The target, a Barwin domain-containing protein from Sordariomycetes: MFSKTIVLAAVAAFTTSVVAKTGDMTFFTPGLGACGGTDNEGSAVVALNPVDYAGGANCGRWITIQGNGHQTAARVVDLCPGCSDGDIDVSPAIFDDIAPLDVGRTQVNWFFQ

The starting antibody Fv (chains numbered sequentially and prefixed H: and L:, with target residues unprefixed): VH: EVQLVESGGGLIQPGGSLRLSCAASGLTVSSNNMHWVRQAPGKGLEWVSVLGFFGITNYADSVKGRFTISRNNSKNTLYLQMNSLRAEDTAIYYCARDHHKPLDSWGQGTLVTVSS VL: DIQMTQSPSSVSASVGDRVTITCRASQGIRGYLAWYQQKPGKAPQLLIYAAYLLQSGVPPRFSGSGSGTDFTLTITSLQPEDFASYYCQQQYLIFSFTFGGGTKVEIK

In silico complex, binder last:
Amino acid sequence: MFSKTIVLAAVAAFTTSVVAKTGDMTFFTPGLGACGGTDNEGSAVVALNPVDYAGGANCGRWITIQGNGHQTAARVVDLCPGCSDGDIDVSPAIFDDIAPLDVGRTQVNWFFQ
Amino acid sequence: EVQLVESGGGLIQPGGSLRLSCAASGLTVSSNNMHWVRQAPGKGLEWVSVLGFFGITNYADSVKGRFTISRNNSKNTLYLQMNSLRAEDTAIYYCARDHHKPLDSWGQGTLVTVSS
Amino acid sequence: DIQMTQSPSSVSASVGDRVTITCRASQGIRGYLAWYQQKPGKAPQLLIYAAYLLQSGVPPRFSGSGSGTDFTLTITSLQPEDFASYYCQQQYLIFSFTFGGGTKVEIK
């Protein structure tokens, strides 16, 4: 009996994921964000690269982030002007769910919920 | 409007110490990654140090062990403590804020001259 | 550390000229490169971020290109206010930024 436990299956539902993105994740100290709200280092929040920020169209949406055998979620609150296409900049709390903070940058898969 | 105002520069002898300040308005120092960048006379920009979240710090190799970056949150002020100063530390020192990577706000700089 | 090699170190040009400045990283930095303009006696100002995106207020005669290790800043029709020094900077290592050596654009 072959049984693979797919951690992704519980989150993705597997049926209609539009496009998972692969990119680097870094972290920043949240404050007043481009979406208009204020957050801090313990908030579950993300700043998107300019392409995925889409001029604010994705403000308030949630993403699922997967990397290093871990998974977490964050709400879009900000623009990351310096991020490359596909990359995200998260609160330290969200980064720490995936990797130790001193790593600084780690590759993830992520997608809008 | 974001403003960053450096102060504390001056003339100092080699081996001396000096503390630079960067007073911020229009942003909160503790909610941003804050940097020091220097420029020797007639030379290019050299990154010096960063202070980020939870006291994460880093320094250029040229200043490690001699310079310490810090902040006072109640005064909304960034500091650079410079010890064991050398002639090659002579420069204009800028503070700057990164906004998700690019340094989008700069002060006007303060001159440090290390000369006997 | 990531070393940034910028060339040329200076260029003499006339108003209306096309100017091209290059920047090479010692390892891949993807698109994590910014360009700064510095006029004499002034602090640097952000010009381009993410290799190709113009900062607000920057005229469209400026453009950036490149990815990985090789990057270019182009001024397509040089204006009097563009005589300045230009610096590239990698932002791939978020706690260890590095600048290129700079390019001085001088009036011919």

All structures and binding effects here, however plausible, are computed rather than measured.

## Trial 1

The substitutions, with the old residues' contacts in parentheses, are N to K at position H:32 (grazing T29), F to P at H:54 (E41), I to M at H:56 (F27) and K to R at H:101 (T26, G82, D89). Do they raise predicted binding?

They do, and this variant becomes the template. H:P54 packs against L101 and H:M56 against D102, while H:R101 keeps the D89 salt bridge and adds a hydrogen bond to F27's backbone. Any of these may contribute.

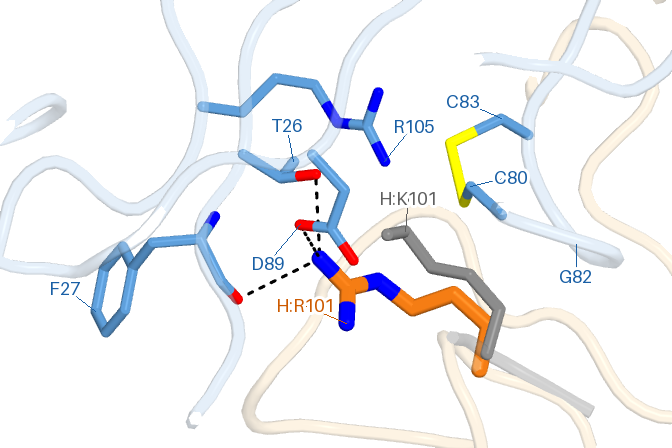
K to R at H:101 near F27 and D89, with the old side chain gray, the new orange and target residues blue. These views use one predicted model apiece and draw its polar contacts as dashes; the text goes by what most predictions agree on, which may be fewer bonds.

## Trial 2

Take R to L at position L:30 (salt bridges to D24 and D87), Y to D at L:92 (R105), I to T at L:94 (T26, G104) and F to H at L:95 (F27). True or false: these boost affinity?

False; predicted affinity drops sharply. No reliable pose emerges, but losing salt bridges and nonpolar packing together is a plausible cause.

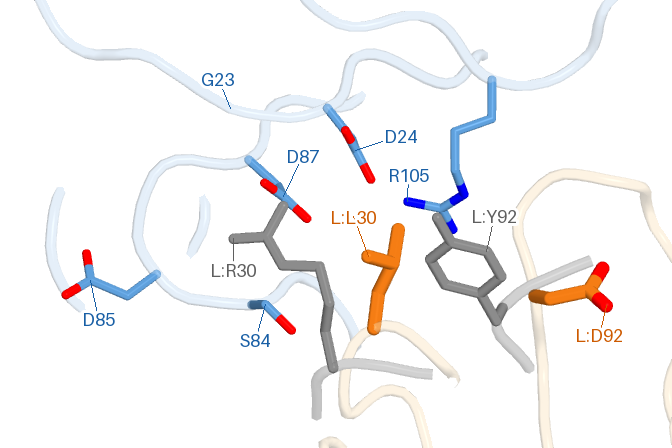
R to L at L:30 and Y to D at L:92, overlaid on the earlier pose near D24, D87 and R105.

## Trial 3

Where do S to F at position H:31 (grazing T29, P30), F to L at H:53 (E41, P92) and R to E at L:30 (D24, D85, D87) leave the design?

Far behind the template in predicted binding, with an uncertain pose. The target's aspartates probably repel the new glutamate.

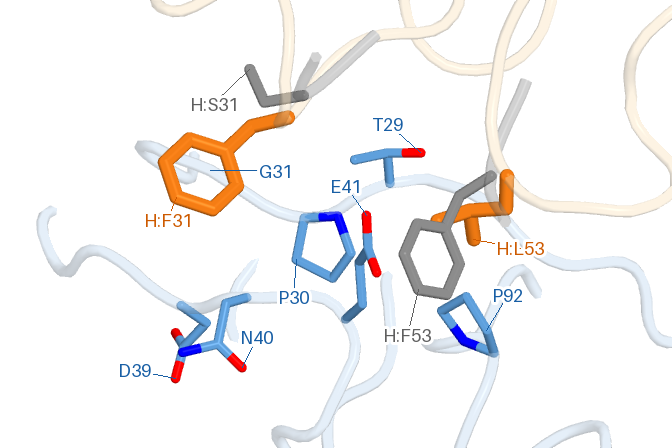
F to L at H:53 and S to F at H:31, near T29, E41 and P92.

## Trial 4

Does N to F at position H:33, where asparagine only brushes T29, raise binding?

It does in the prediction, giving a new template. H:F33 packs against F27 and F28, although H:P54 and H:M56 lose contacts. This lone substitution suggests that the target's aromatic patch rewards an aromatic partner.

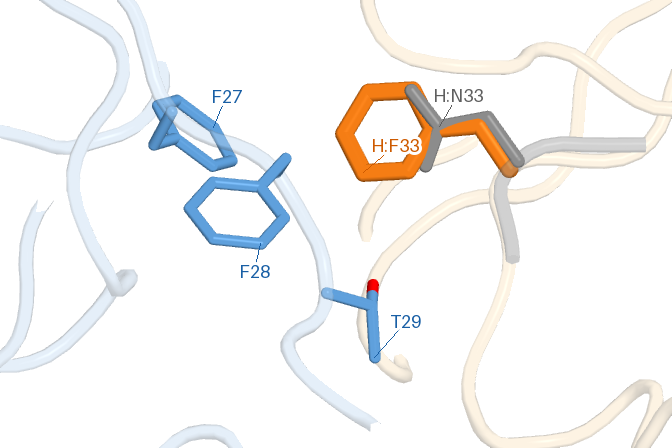
N to F at H:33, near F27, F28 and T29.

## Trial 5

True or false: G to P at position H:52 (grazing T29) with P to N at H:102 (grazing G82) boosts affinity?

True; modelled affinity rises, and both are kept. Neither new residue makes firm contact, though L:F95 now reaches D102. The benefit may come through loop shape.

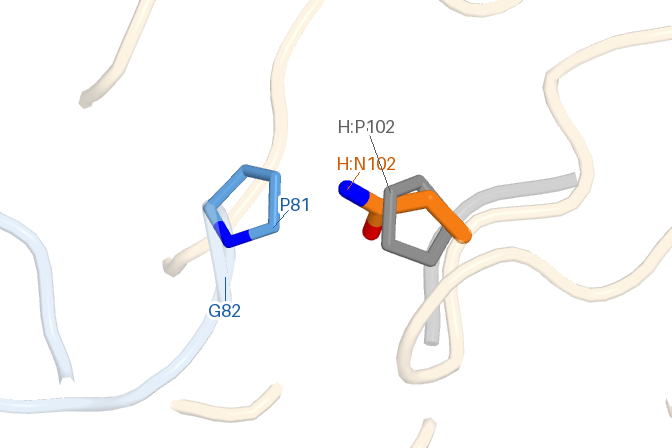
P to N at H:102, near P81 and G82.

## Trial 6

Consider K to L at position H:32 (grazing T29), Y to F at L:32 (C83, S84, D87, R105) and I to T at L:94 (T26, F27, G104). Where does this variant stand?

Its predicted binding is far behind the template's. L:F32 retains only R105, and L:T94 only G104. Losing the tyrosine's hydrogen bonds to S84 and D87 probably contributes.

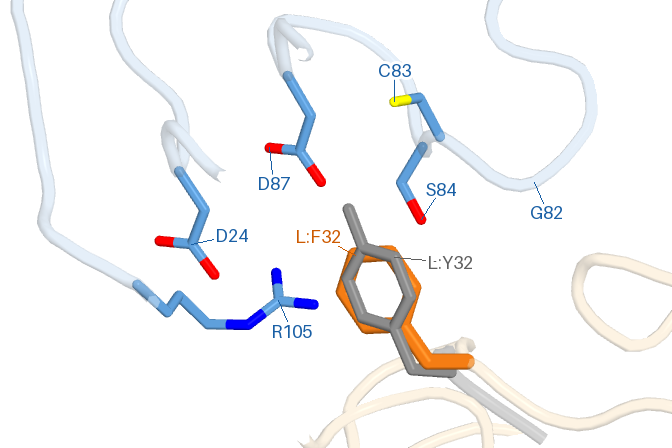
Y to F at L:32, near S84, D87 and R105.

## Trial 7

Do R to K at position L:30 (D24, D87), G to P at L:31 (grazing S84) and F to M at L:95 (F27, D102, G104) raise binding?

They don't; predicted binding is about flat, and the template stays. L:M95 merely brushes F27, but L:K30 keeps both salt bridges, suggesting that either positive side chain serves.

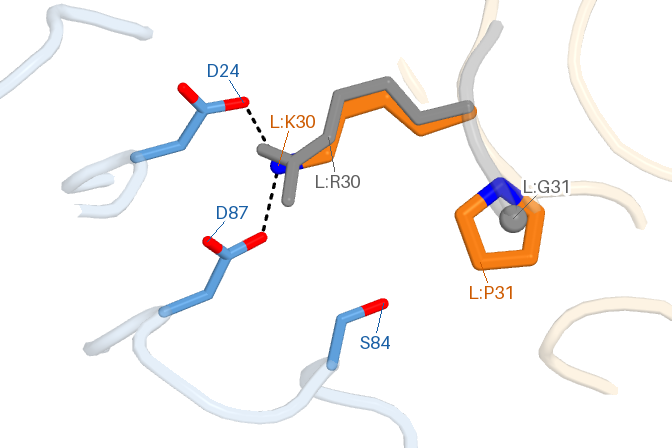
R to K at L:30 and G to P at L:31, near D24, S84 and D87.

## Trial 8

True or false: F to N at position H:33 (F27, F28), P to F at H:54 (no stable contact) and M to I at H:56 (D102) boost affinity?

False; computed affinity falls steeply, leaving no dependable pose. All three restore starting residues, and giving up the aromatic packing at H:33 is a likely cost.

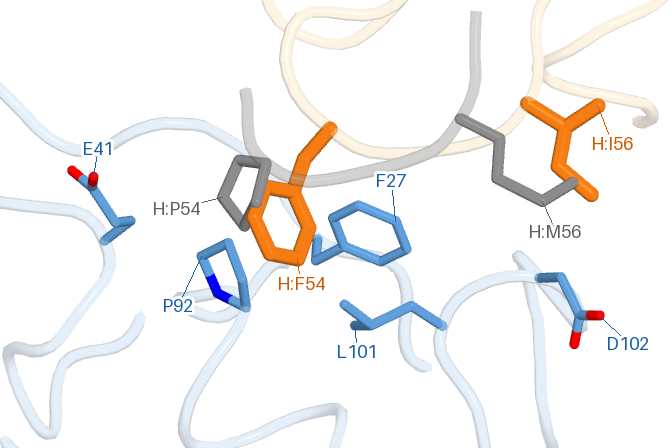
P to F at H:54 and M to I at H:56, near F27, E41 and D102.

## Trial 9

Take F to M at position H:33 (F27, F28), P to T at H:54 (no stable contact), G to Y at L:31 (grazing S84) and Y to F at L:32 (C83, S84, D87, R105). How does the variant compare?

It trails far behind in predicted binding. The pose is unresolved, but losing both the H:33 ring and the L:32 hydroxyl may be responsible.

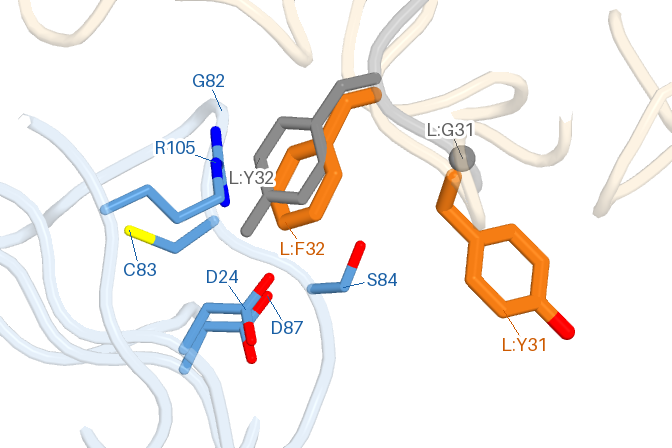
Y to F at L:32 and G to Y at L:31, near S84 and D87.

## Trial 10

Do F to L at position H:33 (F27, F28), Q to R at L:91 (grazing R105) and I to L at L:94 (T26, F27, G104) raise binding?

They don't; they greatly lower predicted binding, and no trustworthy pose results. Leucine may replace the ring poorly, and arginine may repel R105.

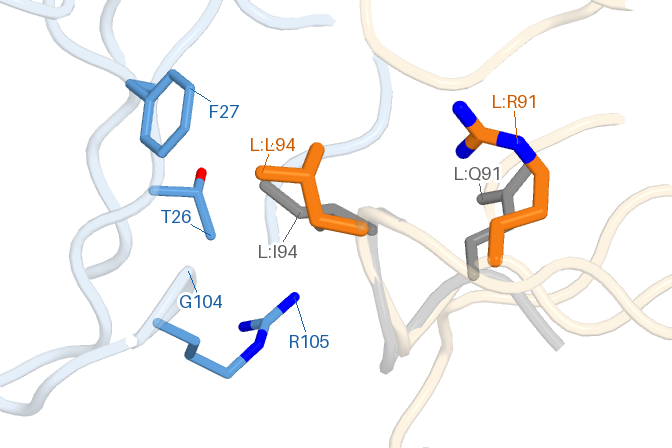
I to L at L:94 and Q to R at L:91, near T26, G104 and R105.

## Trial 11

True or false: F to M at position H:33 (F27, F28) with Y to R at L:32 (C83, S84, D87, R105) boosts affinity?

False; expected affinity plunges. H:M33 only skims the aromatic patch, while L:R32 bonds to G82's backbone and sits near the like-charged R105. Both changes plausibly hurt.

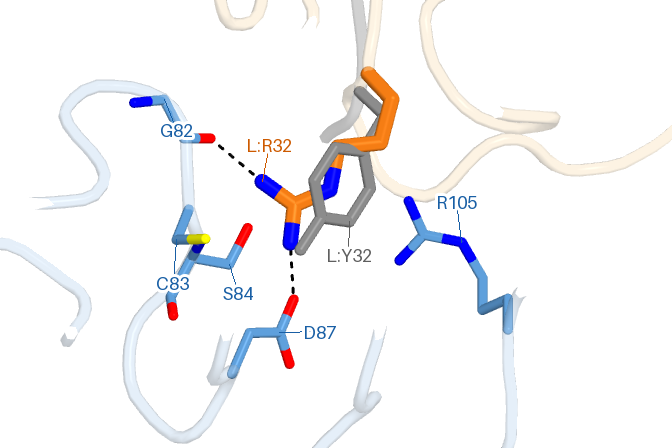
Y to R at L:32, near G82, D87 and R105.

## Trial 12

Where do S to V at position H:31 (grazing T29, P30), F to S at H:53 (T29, E41) and G to N at L:31 (grazing S84) leave the design?

Ahead in predicted binding, so it becomes the template. H:V31 makes no stable contact, but H:S53's backbone hydrogen-bonds to T29, and L:N31 bonds to S84. H:K32 gains a salt bridge with E41, perhaps because the smaller serine makes room.

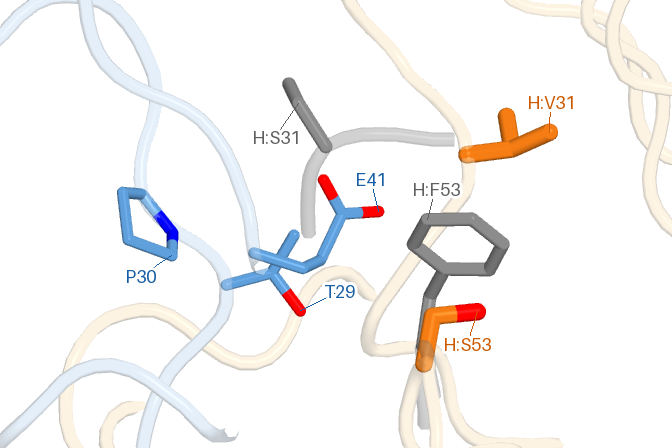
F to S at H:53 and S to V at H:31, near T29, P30 and E41.

## Trial 13

Does Q to E at position L:91, where glutamine lightly touches R105, raise binding?

It doesn't; modelled binding is much weaker. Glutamate forms no salt bridge with R105, while H:P52 loses its F27 packing and H:S53 gains some on T29. These contacts don't explain so large a loss.

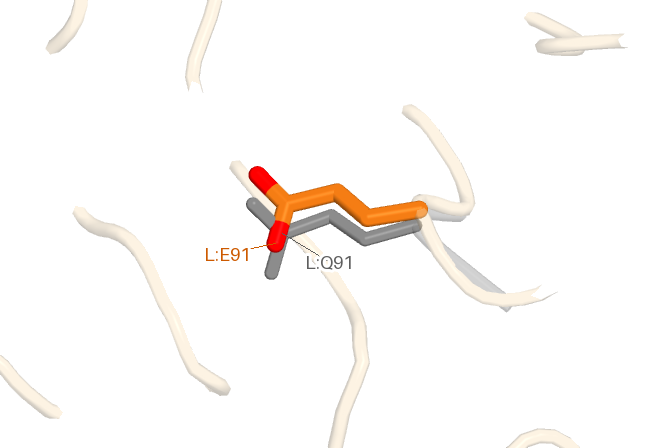
Q to E at L:91, with no target residue close enough to draw.

## Trial 14

Take K to I at position H:32 (T29, E41), G to N at H:55 (grazing L101), R to F at H:101 (F27, D89) and Y to W at L:92 (R105). True or false: these boost affinity?

False; predicted affinity stays roughly level, and the template is unchanged. The E41 and D89 salt bridges vanish, but H:F101 packs against T26, C80, G82 and C83, possibly compensating. L:W92 still holds R105.

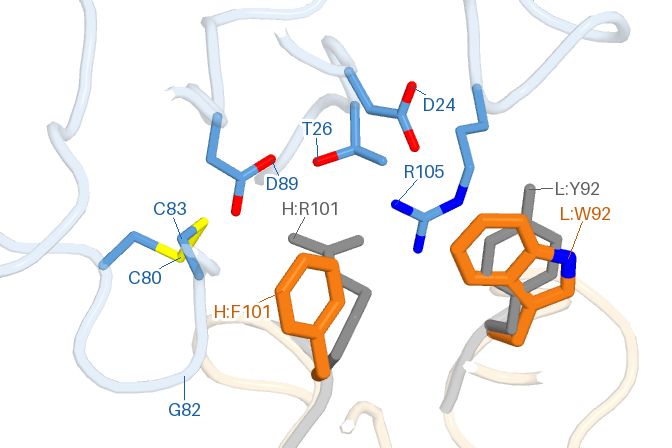
R to F at H:101 and Y to W at L:92, near T26, D89 and R105.

## Trial 15

Consider P to L at position H:52 (F27), Y to W at L:49 (P81, G82), L to I at L:53 (grazing P81) and Y to F at L:92 (R105). Where does this variant stand?

Far behind in computed binding. L:W49 and L:F92 preserve the old contacts, but H:L52 leaves F27, H:K32 loses its salt bridge and H:S53 its hydrogen bond. The damage therefore seems to lie in the heavy chain.

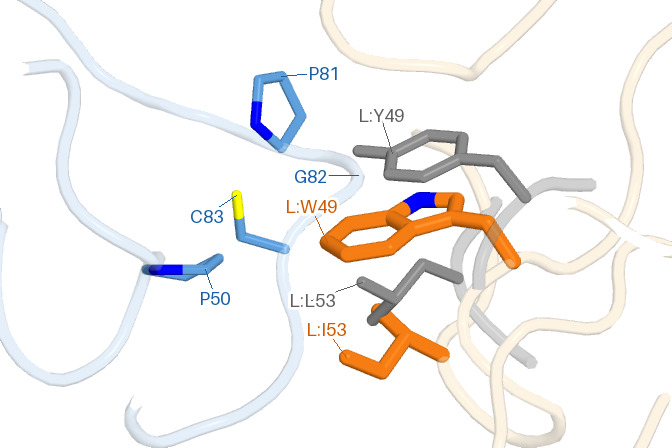
Y to W at L:49 and L to I at L:53, near P50, P81 and G82.

## Trial 16

Do S to D at position H:53 (T29), R to E at H:101 (F27, D89), Y to L at L:92 (R105) and I to V at L:94 (T26, G104) raise binding?

They don't; predicted binding falls heavily, without a settled pose. Glutamate facing D89 likely turns attraction into repulsion.

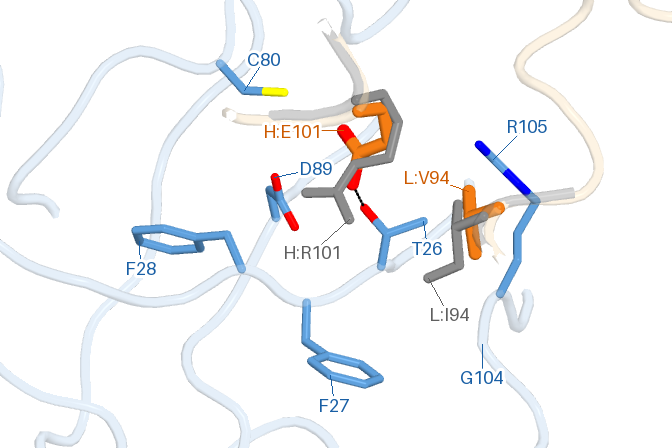
R to E at H:101 and I to V at L:94, near T26, D89 and G104.

## Trial 17

True or false: Y to V at position L:49 (P81, G82), Q to K at L:91 (grazing R105), Y to L at L:92 (R105) and I to T at L:94 (T26, G104) boost affinity?

False; modelled affinity is far lower and the pose uncertain. Removing two rings and adding positive charge near R105 could both contribute.

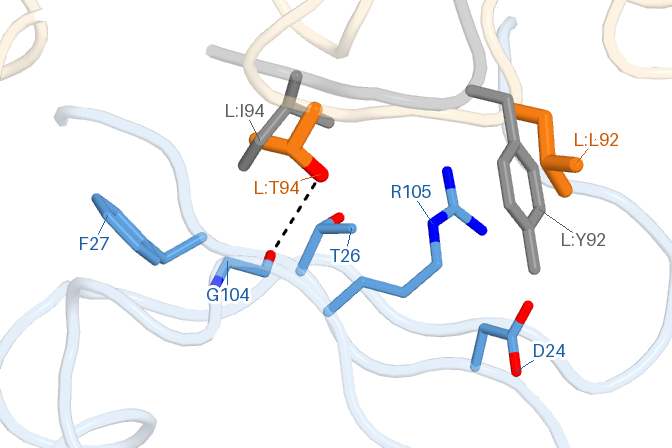
I to T at L:94 and Y to L at L:92, near T26, G104 and R105.

## Trial 18

Where do K to M at position H:32 (T29, E41) and M to F at H:56 (D102) leave the design?

Far behind the template in predicted binding. H:F56 still meets D102, but the E41 salt bridge and H:P52's packing on F27 disappear. Trial 14 tolerates losing that bridge, so the cost here may reflect too little compensation.

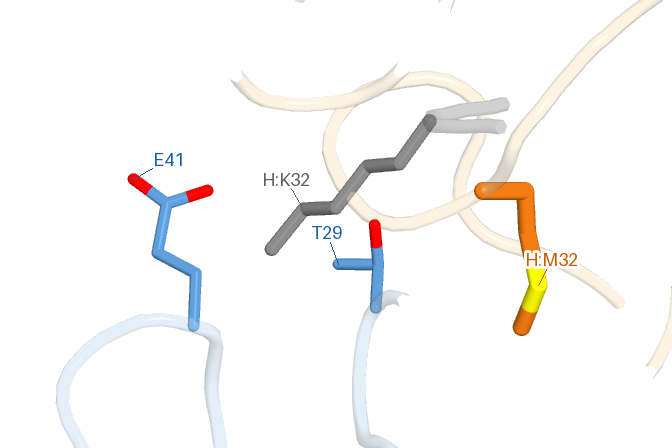
K to M at H:32, near T29 and E41.

## What the predictions favor

The best design, from trial 12, is predicted to bind far better than the start: VH: EVQLVESGGGLIQPGGSLRLSCAASGLTVSVKFMHWVRQAPGKGLEWVSVLPSPGMTNYADSVKGRFTISRNNSKNTLYLQMNSLRAEDTAIYYCARDHHRNLDSWGQGTLVTVSS VL: DIQMTQSPSSVSASVGDRVTITCRASQGIRNYLAWYQQKPGKAPQLLIYAAYLLQSGVPPRFSGSGSGTDFTLTITSLQPEDFASYYCQQQYLIFSFTFGGGTKVEIK

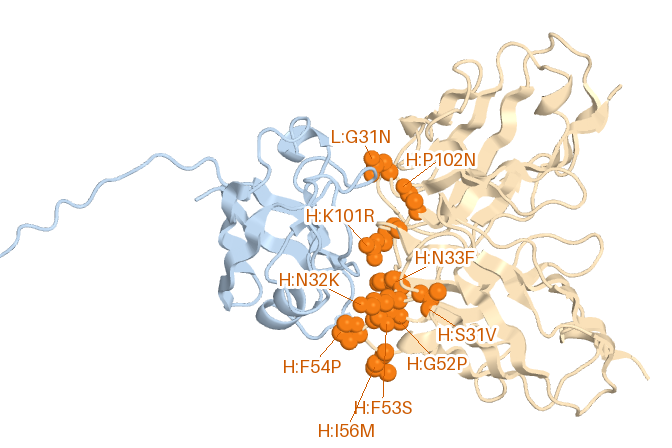
The final complex, with the target pale blue, the binder pale orange and side chains changed from the start as orange spheres.

In the heavy chain, the predictions favor phenylalanine at H:33 against F27 and F28, the only gain isolated to one substitution. Around it, the best design places compact residues at H:52 to H:54, lysine at H:32 by E41 and methionine at H:56 by D102. H:H100, never varied, hydrogen-bonds to D78, L79 and D89. Arginine at H:101 pairs with D89, though phenylalanine may also serve.

In the light chain, they favor a positive charge at L:30 for D24 and D87, and hydrogen bonding from L:N31 and L:Y32 around S84. Rings at L:49, L:92 and L:95 and isoleucine at L:94 supply packing.

They disfavor glutamate at L:91. On the less direct evidence of combined substitutions, they also disfavor positive charge there, acidic residues at L:30 or H:101, and replacing H:F33, H:P52 or L:Y32.